The surface this nanobody covers on UDP-N-acetylbacillosamine N-acetyltransferase, from Bacillota, is made of helices and neighbouring loops, with charged side chains around exposed nonpolar groups and backbone. Structures and outcomes alike are computed, with nothing measured in a laboratory.

Target: MRLIILGAGGHGKVVADIAKQTGKYKEICFLDDNSLDAEVIGKCYQYLEFQSADTEMYPAFGNNTVRIQWENKLLEAGISLAKIIHPLAYVSPLAEVASGCVIMPYAVVNTGTKIKKACIINIGAMVDHDCILEEGCHLAPGAIVKGENHLPEGMKVDSGEVVPLQYYN

Starting nanobody: QVQLQESGGGLVQAGGSLRLSCAASGTTSEFYRSGWYRQAPGKEREFVATIRRSGKLNYADSVKGRFTISRDNAKNTVYLQMNSLKPEDTAVYYCAVLESEYSDRWYWGQGTQVTVSS

A model of the two together, with the target as the first chain:
């Protein structure tokens, strides 16, 4: 399996590091419009040239709207989105995590929670039971979402913030 | 395991019509995304038309107004009606499905050849 990461910035490099630790990928490459790093194999607009049966892609853009747009573009092309979950994250067997998500070390996704595509569950962030995170949410490092919350598309929860039980419906 | 079988390809004169079918087996679930893709010799595979579970349709600009995607959930079949065919539409046509939004991979058919002669 090959992983192609769109964007070779800070988030892209973190995603590559995490993806390597999963043991799933034999090869990890980047597409980037401006970088000359050795692992950059082309520009983002060339993504169709790199598709294959053994390739997954991930758009490593910090802007939630841009990340959603790229994931939709990749899906429209019939490209498989990567689902990148660090081995030190906990994801309940009763939770569901869509492809196109990144779940960082020490993150927690608890019982009954559903994480839609393009979400970032950052370092040590915690989502308790029975939540729904719509597309493109970002839980910053150490953010806590208590149970039974339905976060709208593209919502960011800042580092160290706590969303109370049943606050978003 | 989802398996896809395309049919309905063949040779047709420019201006003609063909209807492609893609029968899915190994599941009774409604697909999150279904679509048709094509690849001409020496070119990249390109998107032709998609239909989402919601019913939302999307078409490549090159086929808008000429091609229509549809599905029959009772038969687990996706269709592509191709009208006003042009030589540029000559390609191998593949159907593909993404079973759910939590699925990791697309399922692909083997492809059916469409050849449009002048």
């Amino acid at each position: 399996m090959r992983l192609i990461i769109l964007g070779a910035g800070g988030h892209g490099k973190v995603v590559a590091d995490i993806a390597k630790q999963t043991g799933k990928y034999k090869e990890i490459c980047f597409l980037d419009d401006n970088s000359l790093d050795a692992e950059v194999i082309g520009k983002c607009y060339q993504y169709l040239e790199f598709q294959s049966a053994d390739t997954e892609m991930y758009p490593a853009f910090g802007n939630n709207t841009v990340r959603i747009q790229w994931e939709n573009k990749l899906l429209e092309a019939g490209i498989s989105l990567a689902k990148i979950i660090h081995p030190l994250a906990y994801v309940s067997p009763l939770a569901e995590v869509a492809s196109g998500c990144v779940i960082m070390p020490y993150a927690v996704v608890n019982t009954g929670t559903k994480i839609k595509k393009a979400c970032i569950i950052n370092i040590g962030a915690m989502v308790d039971h029975d939540c729904i995170l719509e597309e493109g949410c970002h839980l910053a490092p150490g953010a806590i979402v208590k149970g039974e919350n339905h976060l709208p598309e593209g919502m960011k929860v800042d580092s160290g913030e706590v969303v109370p039980l049943q606050y978003y419906n | 395991q989802v398996q896809l079988q395309e049919s309905g390809g063949g040779l047709v004169q420019a201006g003609g019509s063909l209807r492609l079918s893609c029968a899915a087996s190994g599941t009774t679930s409604e697909f999150y995304r279904s679509g048709w893709y094509r690849q001409a010799p020496g070119k990249e595979r390109e998107f032709v038309a998609t239909i989402r579970r919601s019913g939302k349709l999307n078409y490549a600009d090159s086929v808008k107004g000429r091609f229509t995607i549809s599905r029959d959930n009772a038969k687990n079949t996706v269709y592509l009606q191709m009208n006003s065919l042009k030589p540029e539409d000559t390609a191998v046509y593949y159907c593909a499905v993404l079973e759910s939004e939590y699925s990791d991979r697309w399922y692909w058919g083997q492809g059916t050849q469409v050849t449009v002669s002048s």

Numbering runs sequentially along each chain, not by an antibody scheme. All substitutions are in the binder, and the starting design is the first lead. Its framework residues Y37, F47 and W108 cover target E76 to G78, while CDR3 reaches target L75, K83, E96 to S99 and K116.

Problem: What does Y102S, in CDR3, do to the starting design?

Solution: It ranks far worse. The tyrosine lies against target E96, V97 and A98, and with serine no reliable pose is found. Serine keeps a hydroxyl but loses the ring, suggesting that this patch needs a broad packing surface.

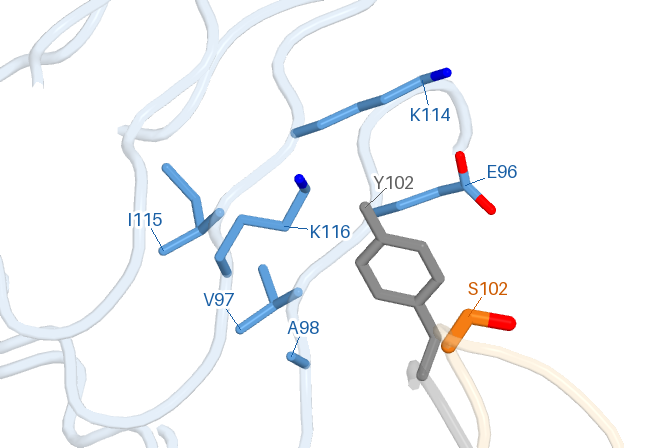
Y102S is overlaid on the earlier pose near target E96, V97 and A98, with the old side chain gray, the new one orange and target residues blue. Dashes in these pictures mark polar contacts in a single prediction; the text goes by what most predictions agree on, which may be fewer bonds.

Problem: How does the CDR3 combination L98W/S103N/D104T/R105F fare?

Solution: The modelled interface deteriorates sharply. W98 adds packing on target L75 and S80, and binder E101 gains a salt bridge to target K116. However, the hydrogen bonds from positions 103 and 104 to target S99 disappear, as does D104's salt bridge to target K83. F105, like the arginine, only grazes target S80. No single substitution can be blamed.

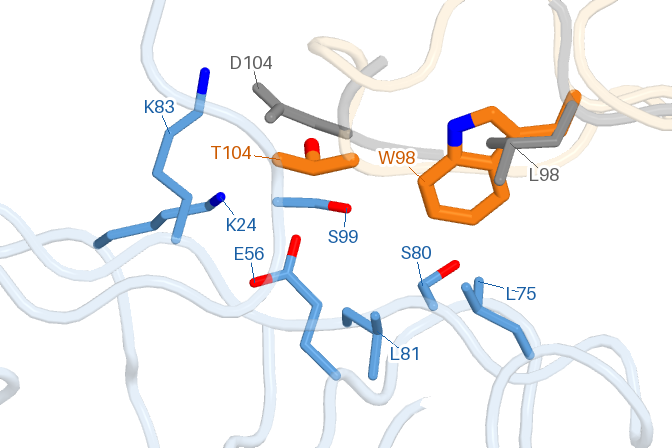
D104T and L98W are shown with target L75, S80, K83 and S99.

Problem: What follows from E101F, also in CDR3?

Solution: It is predicted to impair binding severely. The glutamate rests against target K116, whereas the phenylalanine variant has no dependable placement. A negative charge probably suits that lysine better than a nonpolar ring does.

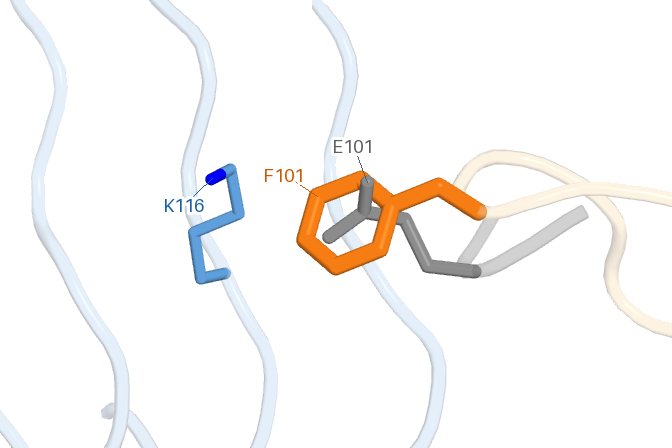
E101F is overlaid on the earlier pose beside target K116.

Problem: What happens with D104T alone?

Solution: The modelled interface improves, making this the current lead. Position 104 trades its salt bridge to target K83 and hydrogen bond to target S99 for a hydrogen bond to target E56 and a backbone one to target S80. Threonine's hydroxyl can donate to a glutamate that aspartate would repel. The loop seems to resettle too: binder E101 forms a salt bridge with target K116, and Y102 hydrogen-bonds to target E96. The earlier combination therefore probably suffered from its other substitutions or their interplay.

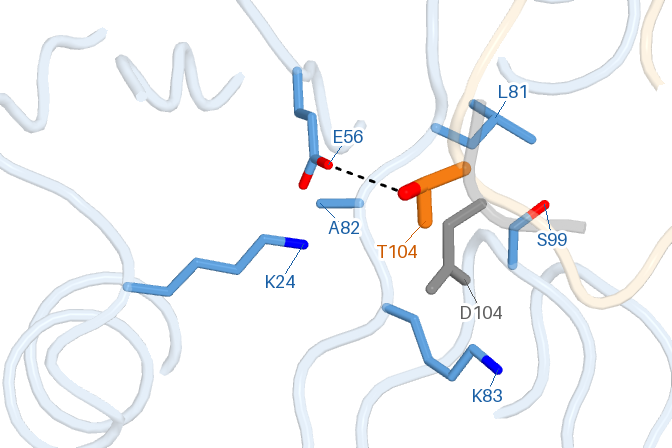
D104T is shown with target E56, K83 and S99.

Problem: How does Y102K compare with the current lead?

Solution: It ranks far worse. Tyrosine packs along target E96 to A98 and hydrogen-bonds to E96, with its backbone bonded to target K83. Lysine could in principle pair with E96, yet no credible pose emerges. A flexible charged chain seems a poor replacement for the flat ring.

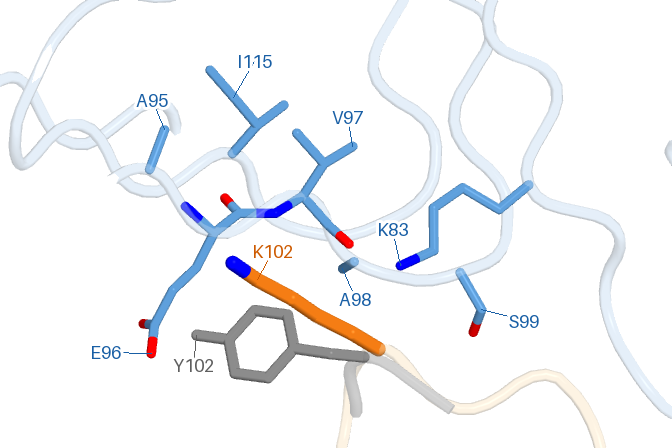
Y102K is overlaid on the earlier pose near target K83, E96, V97 and A98.

Problem: What is the effect of R33Q/N58G/Y102N/T104S, spanning all three CDRs?

Solution: The modelled interface deteriorates greatly, leaving no trustworthy pose. In the current lead, R33 forms a salt bridge with target E76, N58 hydrogen-bonds to the same residue, and T104 bonds to target E56. Losing the Y102 ring could be enough, given the earlier steps, but the effects cannot be separated.

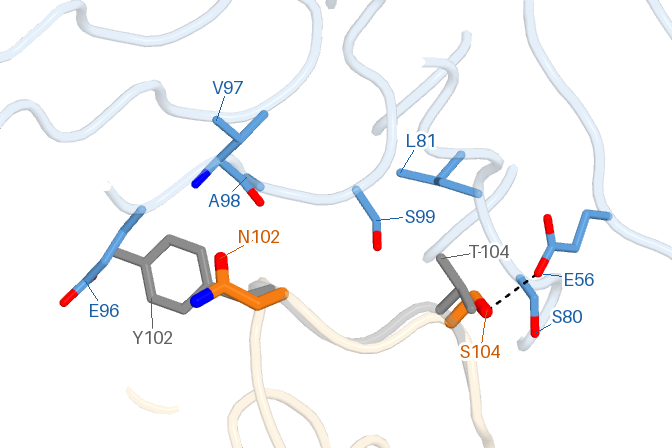
Y102N and T104S are shown with target E56, S80 and E96 to S99.

Problem: What does R33I do in CDR1?

Solution: It is predicted to improve binding and is carried forward. Isoleucine keeps the packing on target L75, gives up the salt bridge to target E76 and removes a positive charge near target K117. Nonpolar contact without that repulsion plausibly outweighs the lost ion pair. Elsewhere, binder R45 gains a backbone hydrogen bond to target Q51, while W106 loses its bond to the target G78 backbone.

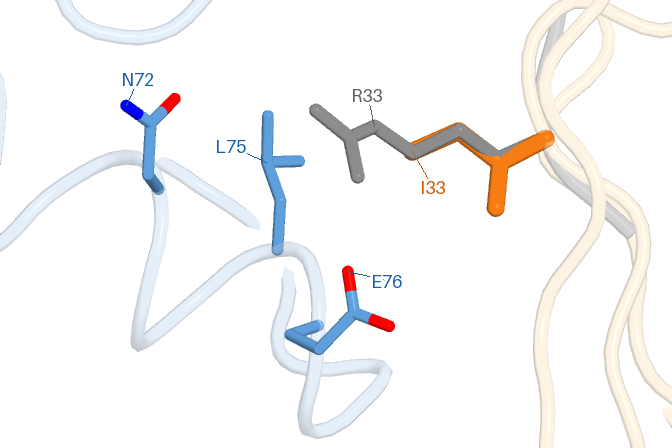
R33I is shown with target N72, L75 and E76.

Problem: Does L57I, in CDR2, make a difference?

Solution: The ranking is essentially unchanged, so the current lead stays. Neither side chain makes lasting contact with the target, which fits a neutral swap between similar residues.

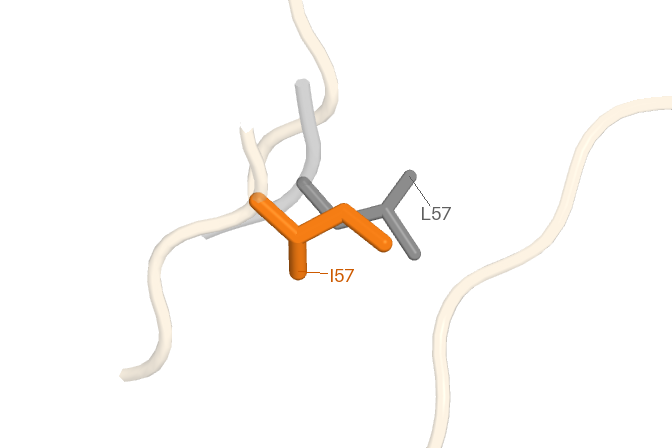
L57I is shown, with no target residue near enough to draw.

Problem: What about L98M, in CDR3?

Solution: Predicted binding stays about level, and the substitution is not kept. Methionine packs against target L75, which leucine only brushes, and binder W106 regains its bond to target G78. Binder E44 loses contact with target E49, however, and the changes bring no net benefit.

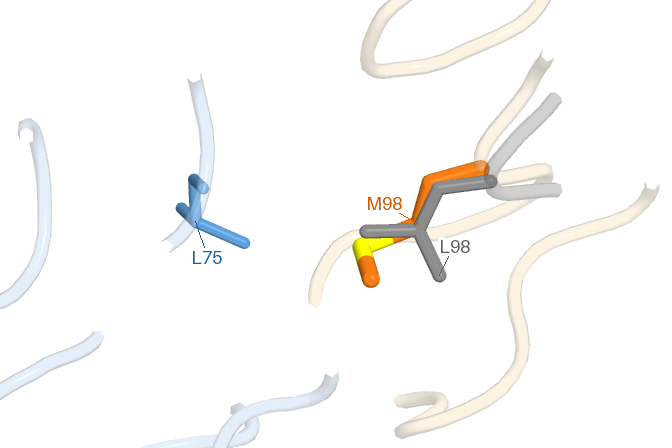
L98M is shown beside target L75.

Problem: How does T104H fare?

Solution: It ranks worse. Histidine retains the backbone hydrogen bond to target S80 but loses the bond to target E56. New hydrogen bonds from binder S103 to target S99 and from W106 to target G78 do not compensate. The larger ring may fit this spot less well than threonine.

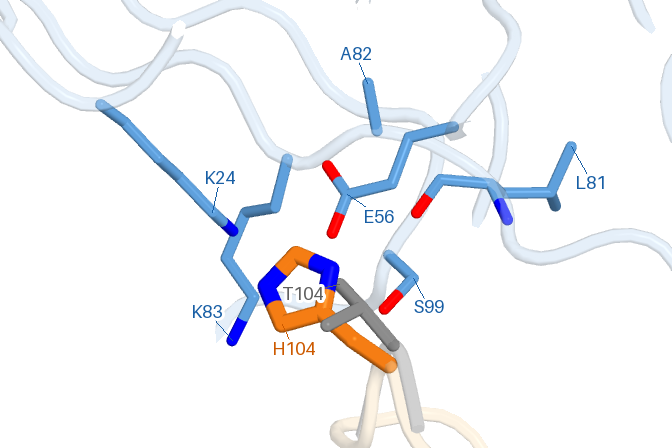
T104H is shown with target E56, K83 and S99.

Problem: What comes of Y102D?

Solution: It is predicted to impair binding greatly. The backbone hydrogen bond to target K83 survives, but the packing on target E96, V97 and A98 vanishes. Aspartate also brings a negative charge toward E96, though the loss it shares with serine and lysine is the aromatic ring.

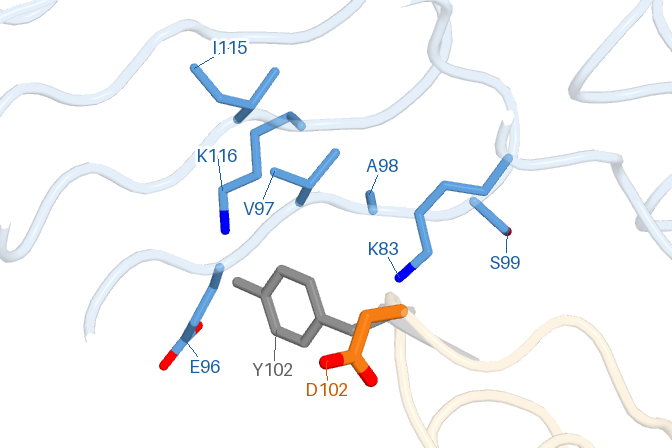
Y102D is shown with target K83, E96, V97 and A98.

Problem: What does R52N/E101W/Y102N/T104D do across CDR2 and CDR3?

Solution: It ranks far worse, with no convincing pose. R52 makes only marginal contact with target L75, but the other substitutions remove E101's salt bridge to target K116, the Y102 ring and the T104 hydroxyl that bonds to target E56. Any of these losses may contribute.

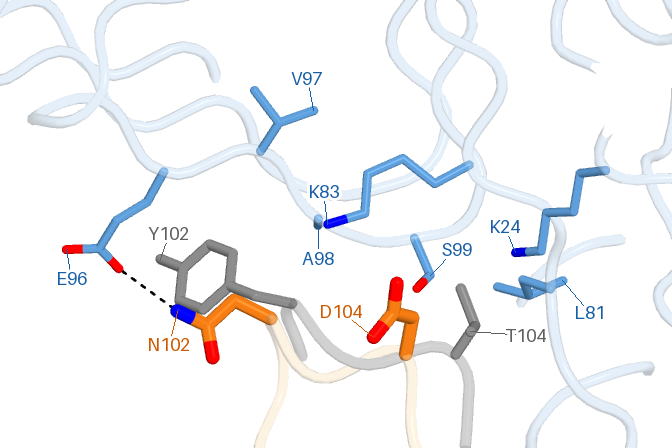
Y102N and T104D are shown with target K83 and E96 to S99.

Problem: How does E30I/R52W/S103D/R105P, touching every CDR, compare?

Solution: The modelled interface improves, and all four substitutions enter the current lead. W52 lays a broad ring on target N72 and L75, where arginine hardly reaches. D103 forms a salt bridge with target K83, replacing serine's faint contact with target S99. Positions 30 and 105 make no persistent contact before or after, though proline may stiffen CDR3. Binder W106 recovers its bond to target G78, while T104 loses its bond to target E56. The new packing and ion pair are plausible causes, but neither is tested alone.

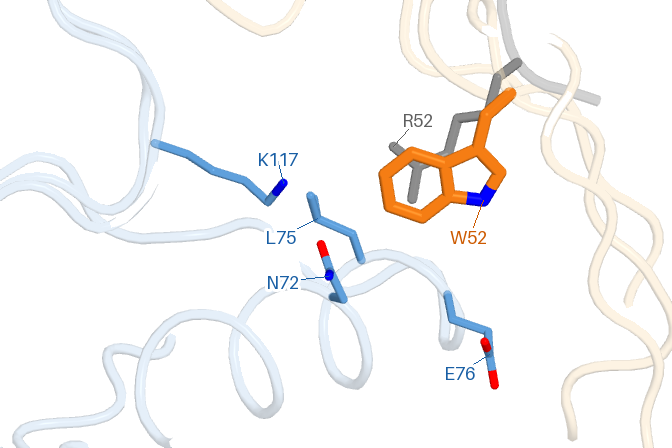
R52W is shown with target N72, L75, E76 and K117.

Problem: What is the result of E101Y?

Solution: It ranks worse. Tyrosine packs on target A98, K116, K117 and E135, and hydrogen-bonds to E135 and the K117 backbone. It forfeits glutamate's salt bridge to target K116 and the backbone pairing with target S99. As with phenylalanine, losing the charge seems to cost more than a ring can offer.

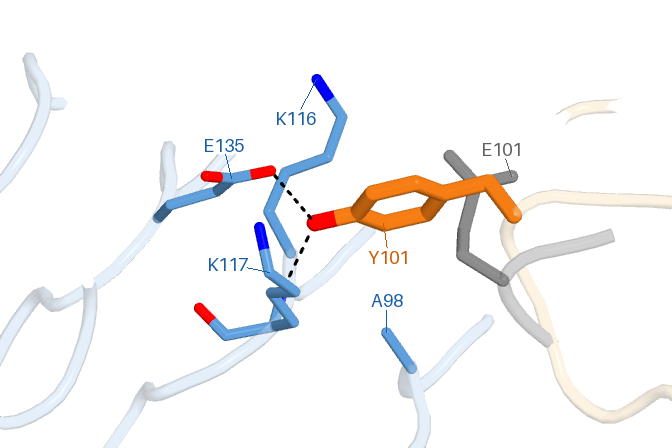
E101Y is shown with target A98, K116, K117 and E135.

Problem: What does W106L do in CDR3?

Solution: The modelled interface deteriorates drastically. Tryptophan covers target L75, G78 and S80 and hydrogen-bonds to the backbone of target G78 and I79. Leucine is smaller and its side chain cannot donate a hydrogen bond, which probably explains why no firm pose is found.

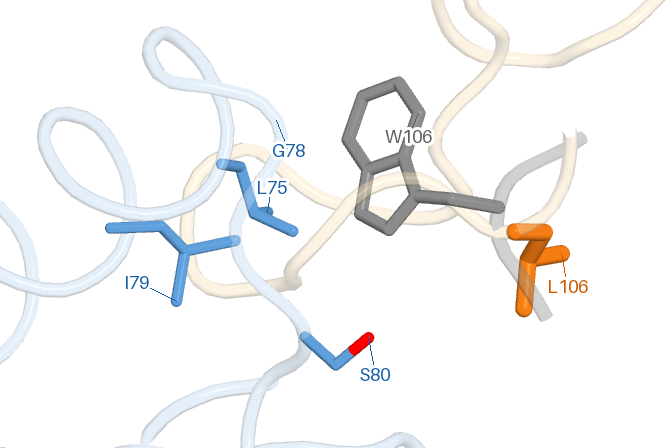
W106L is overlaid on the earlier pose near target L75, G78, I79 and S80.

The best design carries E30I/R33I/R52W/S103D/D104T/R105P. It ranks far better than the start and has a confidently predicted interface.

Final nanobody: QVQLQESGGGLVQAGGSLRLSCAASGTTSIFYISGWYRQAPGKEREFVATIWRSGKLNYADSVKGRFTISRDNAKNTVYLQMNSLKPEDTAVYYCAVLESEYDTPWYWGQGTQVTVSS

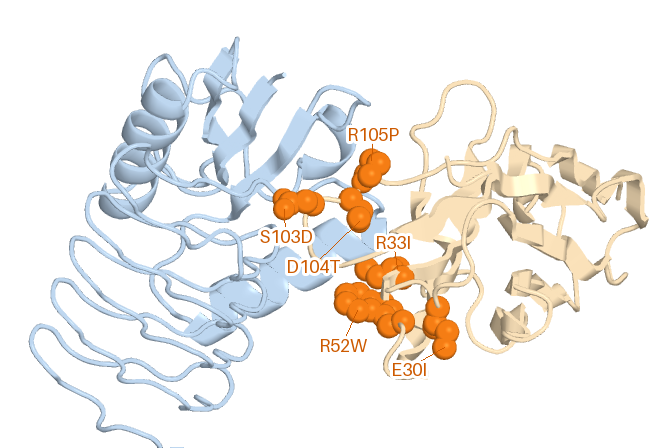
The final complex shows the target in pale blue and the binder in pale orange, with side chains that differ from the start as orange spheres.

Against this target, the predictions favor aromatic anchors in CDR3: Y102 across target E96 to A98, and W106 on the backbone around target G78. They favor glutamate at binder position 101 facing target K116, isoleucine at 33 against target L75, and threonine over aspartate or histidine at 104. W52 on target N72 and L75 and D103 facing target K83 are supported only as part of a group. Framework residues Y37, F47 and W108 cover target E76 to G78 in both the starting and final designs, but are never varied.

The predictions argue against replacing either aromatic anchor with a smaller or charged side chain, trading the charge at binder position 101 for a ring, or keeping arginine at 33 near target K117. Extra contacts alone do not ensure a better-ranked design.